The starting design was an 81-residue helical minibinder set against a MoaD/ThiS family protein from a Chloroflexota bacterium.

Target: MQAMEATTAPTKVIYGVNELDLDLAGKSIRGIWKVLEQVLNIPRDAAVSVNGDRVQDDYVVRPGDEIEFQKQAGVKGRSA

Starting binder: NLRLLARILQRRIERIITFLIRVEDEPISEEIERRLEEAEEELRRVLRIVRRGIHSSHARYFRRLYRIVRRMIRYIRRRRQ

Folding the sequences together gives this model.
């Protein structure tokens, strides 16, 4: 029995109304983004967070992580 | 039981999506090609079940997932070249 198996909870991927339980532990955000961008039309300026914290695209997913891709509101068109 | 069927079908699709994402950066071996063919067959089986047993917004949701997964399979196969 492996203690890490108790943390094999599925990774959640959330973008808009799409919520999927995907077992992606060990995969980088960059790799996930490549596939999802092609098929879900996620904008390149979307924010990605894991468990509520912003991450870089080289972050490696851990078991049970909740990954959310979120469109950034108004940042690009504002000077403030 | 419609909700149970829908959850079962979603899990089958989620396994396919997971496989496709995990192999996106790997060379296409004969084993991966075989698994891509199996995934495409599994996807067709799911759609057949949806057409026979699920109506309403669930059917629209699964048709959207079907199209997404088919695009993923095509994306993976294109990089073989």
């Amino acid at each position: 029995m492996q203690a890490m198996e108790a943390t094999t909870a599925p990774t959640k991927v959330i973008y808009g109304v799409n919520e999927l339980d995907l077992d992606l532990a060990g995969k980088s955000i960059r790799g996930i983004w490549k596939v999802l961008e092609q098929v879900l039309n996620i904008p390149r300026d979307a924010a990605v967070s894991v468990n509520g914290d912003r991450v870089q695209d080289d972050y490696v997913v851990r078991p049970g992580d909740e990954i959310e891709f979120q469109k950034q509101a108004g940042v690009k068109g504002r000077s403030a | 039981n419609l909700r149970l069927l829908a959850r079962i079908l979603q899990r089958r699709i989620e396994r396919i999506i997971t496989f496709l994402i995990r192999v996106e950066d790997e060379p296409i071996s004969e084993e991966i090609e075989r698994r891509l063919e199996e995934a495409e067959e599994e996807l067709r089986r799911v759609l057949r079940i949806v057409r026979r047993g699920i109506h309403s917004s669930h059917a629209r949701y699964f048709r959207r997932l079907y199209r997404i997964v088919r695009r993923m399979i095509r994306y993976i196969r294109r990089r073989r070249q």

The binder's first helix lay along the target's strand and loop from Leu20 to Lys27, with its Ile21 reaching a largely hydrophobic patch beside a target helix. Its third helix rested on that helix, against the target's Val35, Gln38, Val39 and Leu40. All structures and outcomes described here were predicted by a structural model and were not verified by measurement. Each mutant was compared with the parent, meaning the best design up to that point.

## Mutant 1

The edits were valine in place of Thr18, serine in place of Arg22 and asparagine in place of Arg71. Thr18 and Arg22 had hydrogen-bonded to the backbone of target Asp23, and Arg71 to that of target Gln38. Against the parent, the mutant was predicted to bind more weakly. It found no reliable placement, so the blame could not be divided.

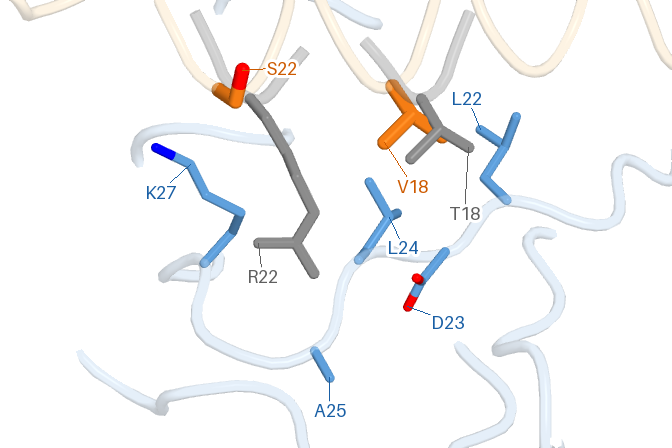
Valine in place of Thr18 and serine in place of Arg22 near target Asp23 and Lys27, with old side chains gray, new ones orange and target residues blue. Each close-up shows one of several predicted models, with close polar atoms joined by dashes; some don't hold up in repeat predictions, and the text doesn't count them.

## Mutant 2

This mutant carried isoleucine in place of Glu14, methionine in place of Glu24 and leucine in place of Ile68. On the target, Glu14 had hydrogen-bonded to the Asp21 backbone, Glu24 had paired with Lys27, and Ile68 had touched Val39 and Leu40. The predicted outcome for target engagement was a large loss. The binding geometry became uncertain, perhaps because two polar anchors went at once.

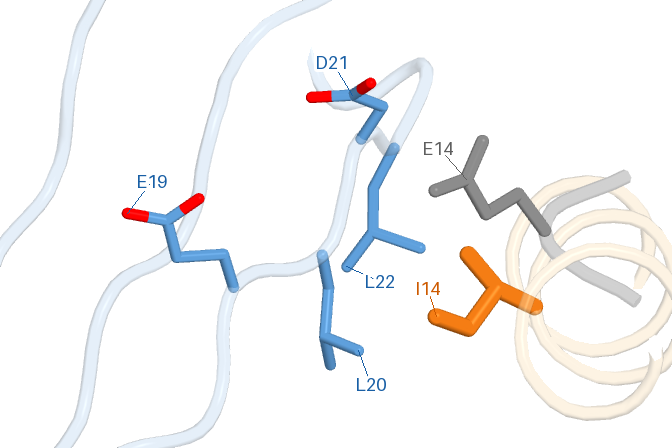
Isoleucine in place of Glu14, beside target Leu20, Asp21 and Leu22.

## Mutant 3

The only edit was serine in place of Arg22. On the target, this first-helix arginine had formed a salt bridge with Asp23, hydrogen-bonded to the Asp23 and Ala25 backbones, and leaned on Leu24. The mutant was expected to bind less avidly than the parent. Serine merely grazed target Lys27, and was probably too short to replace contacts that mattered in this parent.

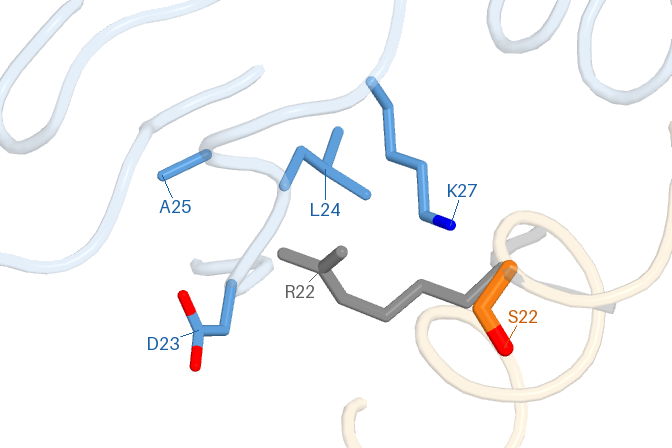
Serine in place of Arg22, with target Asp23, Ala25 and Lys27.

## Mutant 4

The edits were methionine in place of Glu14, phenylalanine in place of Glu24 and phenylalanine in place of Tyr75. The glutamates had made polar contacts with target Asp21 and Lys27, respectively, while Tyr75 had rested on target Val35 and Gln38. All told, the modelled mutant bound more weakly. Met14 kept target Leu20 and Leu22, Phe24 only Val35, and Phe75 only Gln38. The added hydrophobicity apparently did not repay the lost hydrogen bond and salt bridge.

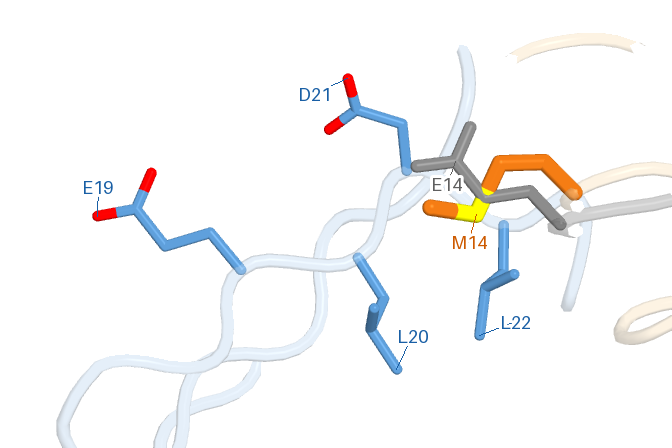
Methionine in place of Glu14, along target Glu19 to Leu22.

## Mutant 5

Here the binder had valine in place of Thr18, glutamate in place of Arg22 and asparagine in place of Arg71. The first two old residues had held target Asp23, and the third target Gln38 and Val39. These edits yielded a far looser predicted binder, with no dependable pose. Only position 22 differed from mutant 1, so glutamate suited this combination less than serine, though no contacts were available to show why.

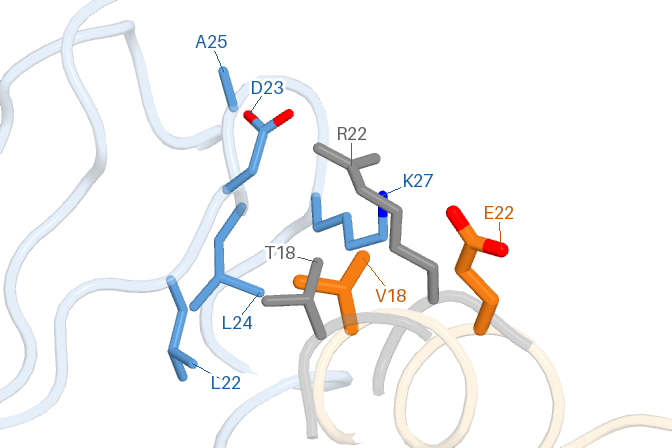
Glutamate in place of Arg22 and valine in place of Thr18, near target Leu22, Asp23 and Lys27.

## Mutant 6

The edits were glutamine in place of Ile21, leucine in place of Arg71 and glutamine in place of Tyr75. Ile21 had nestled among target Leu24, Lys27, Ile32 and Val35, and the other two had lain along the target helix. The model estimated that binding fell sharply, and could not place the mutant with confidence. Burying a polar amide in a hydrophobic patch was a plausible cost, although that edit was not isolated.

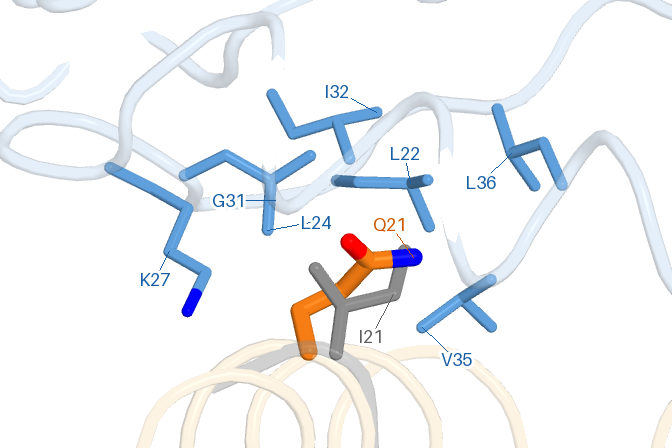
Glutamine in place of Ile21, laid onto the parent's pose among target Leu24, Ile32 and Val35.

## Mutant 7

This mutant had asparagine in place of Glu14, serine in place of Arg22 and valine in place of Ile68. The old residues had touched target Leu20 to Leu22, Asp23 to Ala25, and Val39 and Leu40, respectively. Relative to the parent, predicted binding was much weaker, and no trustworthy pose emerged. Shortening three side chains may have loosened both helices together.

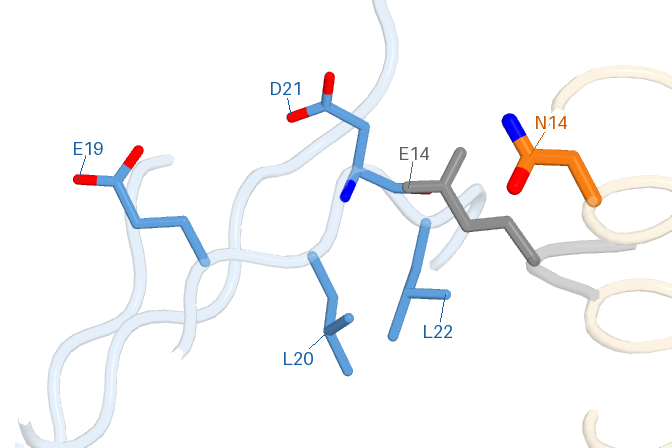
Asparagine in place of Glu14, facing target Leu20, Asp21 and Leu22.

## Mutant 8

The edit was threonine in place of Ser29, a binder loop residue without lasting target contact. The computed outcome for engagement was essentially no change. Threonine also stayed clear of the target, so its extra methyl group presumably had nothing to act on.

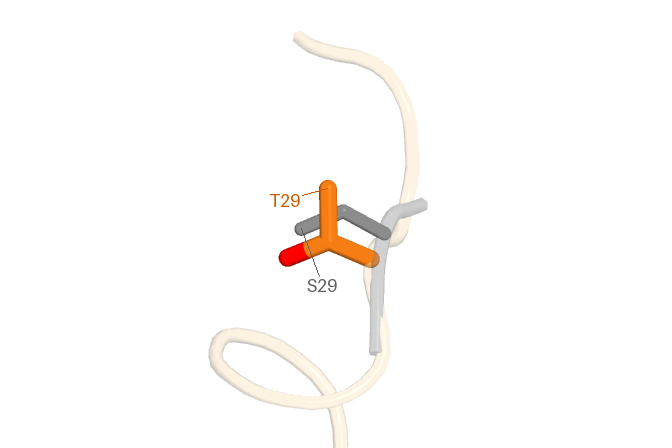
Threonine in place of Ser29, with no target residue near enough to draw.

## Mutant 9

The edit was arginine in place of Gln10, a first-helix residue that had only brushed target Glu19 and Leu20. The mutant was expected to bind about as avidly as the parent. Arginine gained a hydrogen bond to the backbone of target Glu19, but at the interface's edge such a bond may do little more than replace one to water.

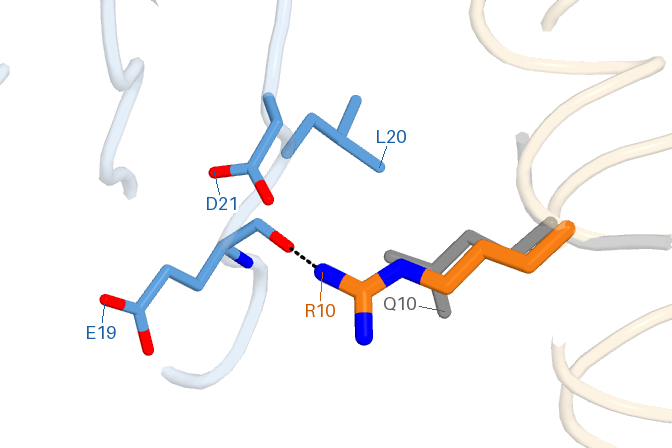
Arginine in place of Gln10, near target Glu19, Leu20 and Asp21.

## Mutant 10

The edit was histidine in place of Thr18, which had sat against target Asp23 and hydrogen-bonded to its backbone. All told, the mutant was predicted to bind far more weakly. It had no credible pose to inspect, but the ring may have been too bulky where the helix ran close to the target.

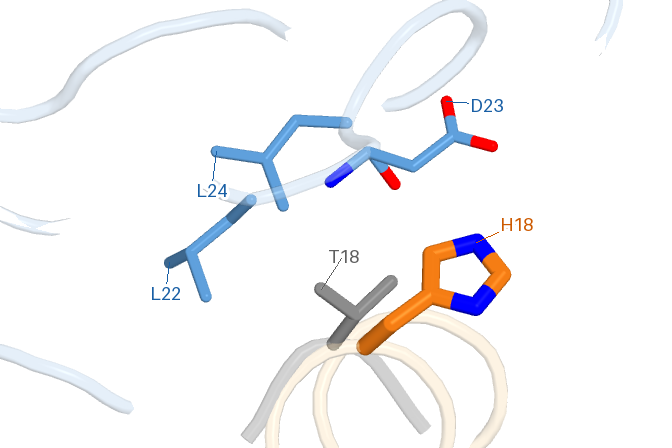
Histidine in place of Thr18, beside target Leu22, Asp23 and Leu24.

## Mutant 11

The edits were leucine in place of Gln10, tyrosine in place of Arg22 and tryptophan in place of Met72. On the target, Gln10 had skimmed Glu19 and Leu20, Arg22 had paired with Asp23, and Met72 had covered Val35 and Val39. The result was a looser binder in the model. Leu10 remained marginal, Trp72 added target Gln38, and Tyr22 met target Lys27 while keeping the Asp23 backbone bond. The missing salt bridge may have contributed, as may the loss of binder Ile68's contact with target Leu40.

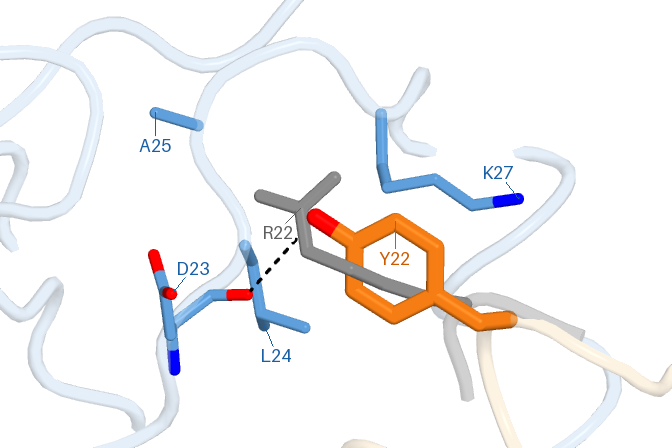
Tyrosine in place of Arg22, with target Asp23, Leu24 and Lys27.

## Mutant 12

The edit was glutamate in place of Met72, which had lain on target Val35 and Val39 from the third helix. The model estimated that binding hardly changed. Glutamate kept only target Val35, and binder Ile68 and Tyr75 each lost a contact. However, binder Ile17 reached target Val39, Ile21 reached target Leu36, and Glu24 paired with target Lys34, so gains and losses may have cancelled.

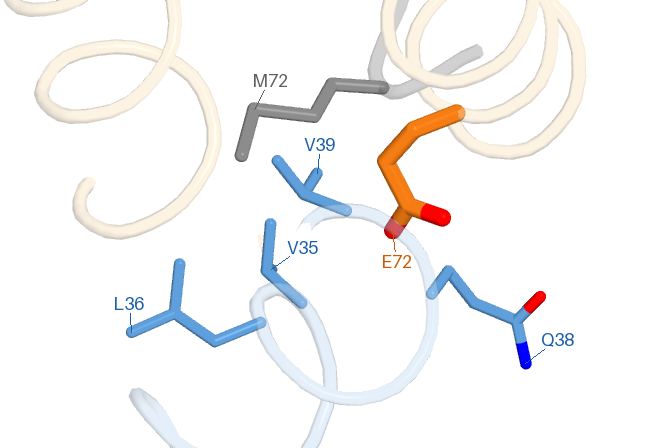
Glutamate in place of Met72, opposite target Val35, Gln38 and Val39.

## Mutant 13

The edit was histidine in place of Arg22, the salt-bridge partner of target Asp23. Beside the parent, the mutant was predicted to be the weaker binder. Histidine kept the hydrogen bond to the target's Asp23 backbone and touched its Lys27. Being shorter and mostly neutral, it gave up the salt bridge and the target Ala25 bond, which likely explained the decline in this parent.

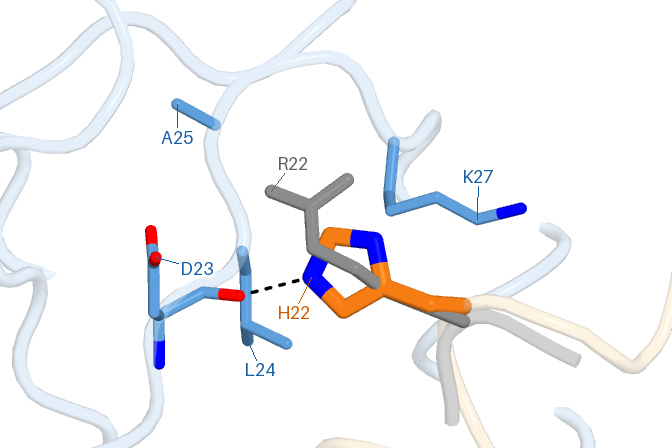
Histidine in place of Arg22, with target Asp23, Ala25 and Lys27.

## Mutant 14

The edits, all in the first helix, were valine in place of Thr18, phenylalanine in place of Leu20 and leucine in place of Ile21. Thr18 had bonded to target Asp23, binder Leu20 had made no persistent contact, and Ile21 had occupied the patch around target Ile32. The predicted outcome for engagement was a large improvement, and this mutant became the parent.

Val18 packed against target Leu22, and Phe20 reached target Val35 and Val39. Leu21 kept target Lys27, Ile32 and Val35 but lost Leu24, while binder Arg22 let go of target Asp23. The new hydrophobic packing probably outweighed these losses, though no single edit could be credited.

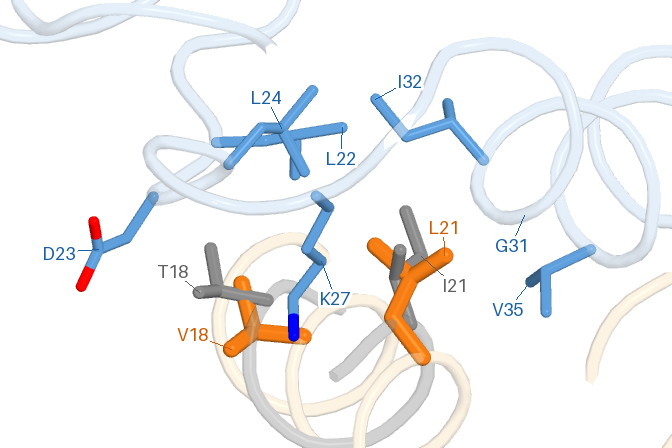
Leucine in place of Ile21 and valine in place of Thr18, with target Leu22, Lys27, Ile32 and Val35.

## Mutant 15

The new parent received threonine in place of Ser29, which still made no regular contact with the target. The mutant was expected to bind about as avidly as that parent. Threonine again found no partner, suggesting that this loop position lay outside the interface.

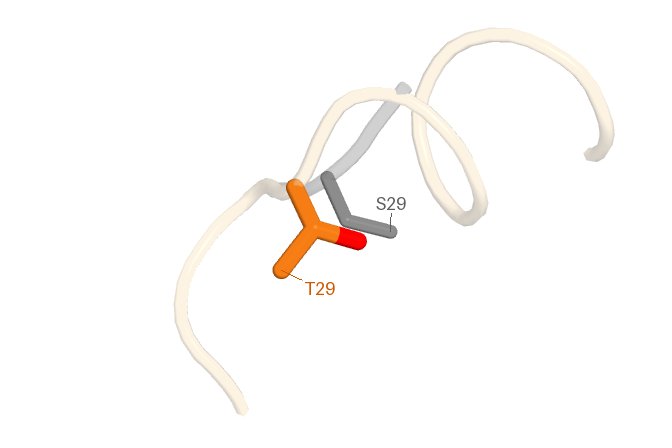
Threonine in place of Ser29, with no target residue within drawing range.

## Mutant 16

The edit was isoleucine in place of Leu21, which had touched target Lys27, Ile32 and Val35. All told, the modelled mutant bound more strongly, and it became the parent, carrying Val18 and Phe20 forward. Isoleucine added target Leu24 and Leu36, and binder Arg22 regained its hold on target Asp23. Branching nearer the backbone apparently fitted the patch better. This also suggested that mutant 14 owed its gain to Val18, Phe20 or both.

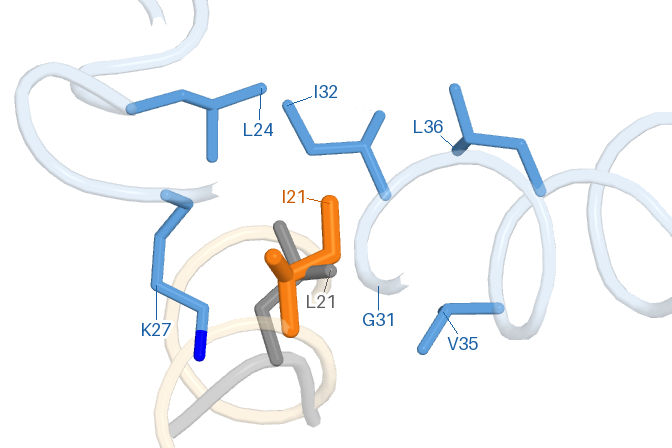
Isoleucine in place of Leu21, among target Leu24, Ile32, Val35 and Leu36.

## Mutant 17

The edits were leucine in place of Gln10, alanine in place of Ile68 and phenylalanine in place of Tyr75. In this parent, Gln10 had hydrogen-bonded to the backbone of target Glu19, Ile68 had met target Leu40, and Tyr75 had rested on target Val35 and Gln38. The edits yielded a much looser predicted binder. Leu10 scarcely reached target Leu20, Ala68 touched target Val39 instead of Leu40, and Phe75 only grazed target Lys34. The third helix seemed to have shifted, perhaps for lack of side-chain support.

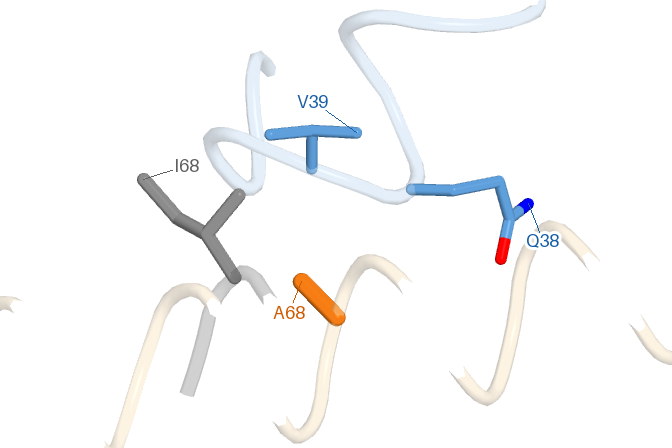
Alanine in place of Ile68 near target Gln38 and Val39, with the old binder laid onto the new pose.

## Mutant 18

The edit was glutamate in place of Arg22, which had again been holding target Asp23, Leu24 and Ala25. The model estimated that binding stayed about the same. Glutamate gave up those contacts and lay against target Lys27. Since serine and histidine had been costly earlier, either the added hydrophobic packing made arginine dispensable or the nearby lysine suited an acid. The contacts did not settle which.

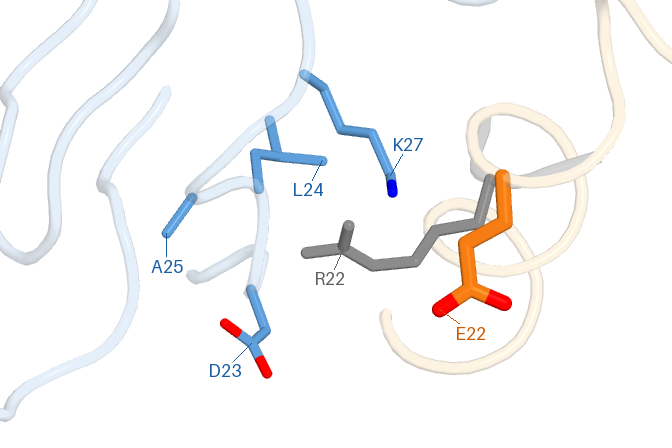
Glutamate in place of Arg22, with target Asp23, Ala25 and Lys27.

## The resulting design

The best design was mutant 16, with valine in place of Thr18 and phenylalanine in place of Leu20. It had a confidently modelled interface and was predicted to bind far better than the start.

Final binder: NLRLLARILQRRIERIIVFFIRVEDEPISEEIERRLEEAEEELRRVLRIVRRGIHSSHARYFRRLYRIVRRMIRYIRRRRQ

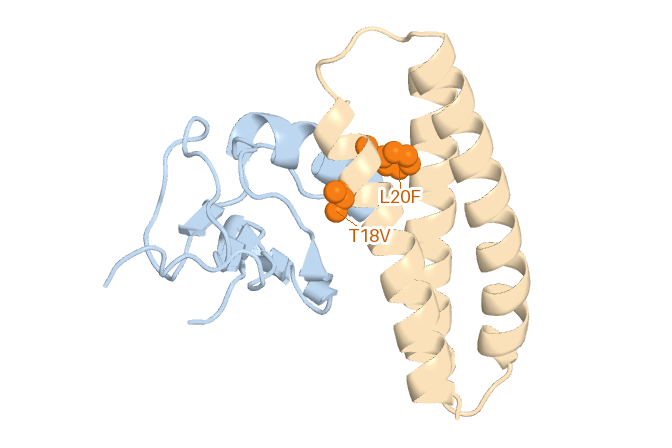
The whole final complex, with the target pale blue, the binder pale orange and side chains that differ from the start as orange spheres.

The predictions favored a hydrophobic center on the binder's first helix. Isoleucine at 21 filled the patch of target Leu24, Ile32, Val35 and Leu36 better than leucine. Ile17 and a compact valine at 18 met target Leu22, and phenylalanine at 20 covered target Val35 and Val39. Val18 and Phe20 were supported only as a pair.

Around that center, the predictions favored keeping binder Glu14 on the target's Asp21 backbone, Glu24 near target Lys27 and Lys34, and Ile68, Arg71 and Tyr75 along the target helix, although these were only ever edited in groups. Arginine at 22 was the safe choice opposite target Asp23, with glutamate tolerated in the final design. Binder positions 10, 29 and 72 each accepted a substitution without benefit. The changes to avoid were a bulky ring at 18 and, less certainly, a polar residue at 21 or the removal of several polar anchors at once.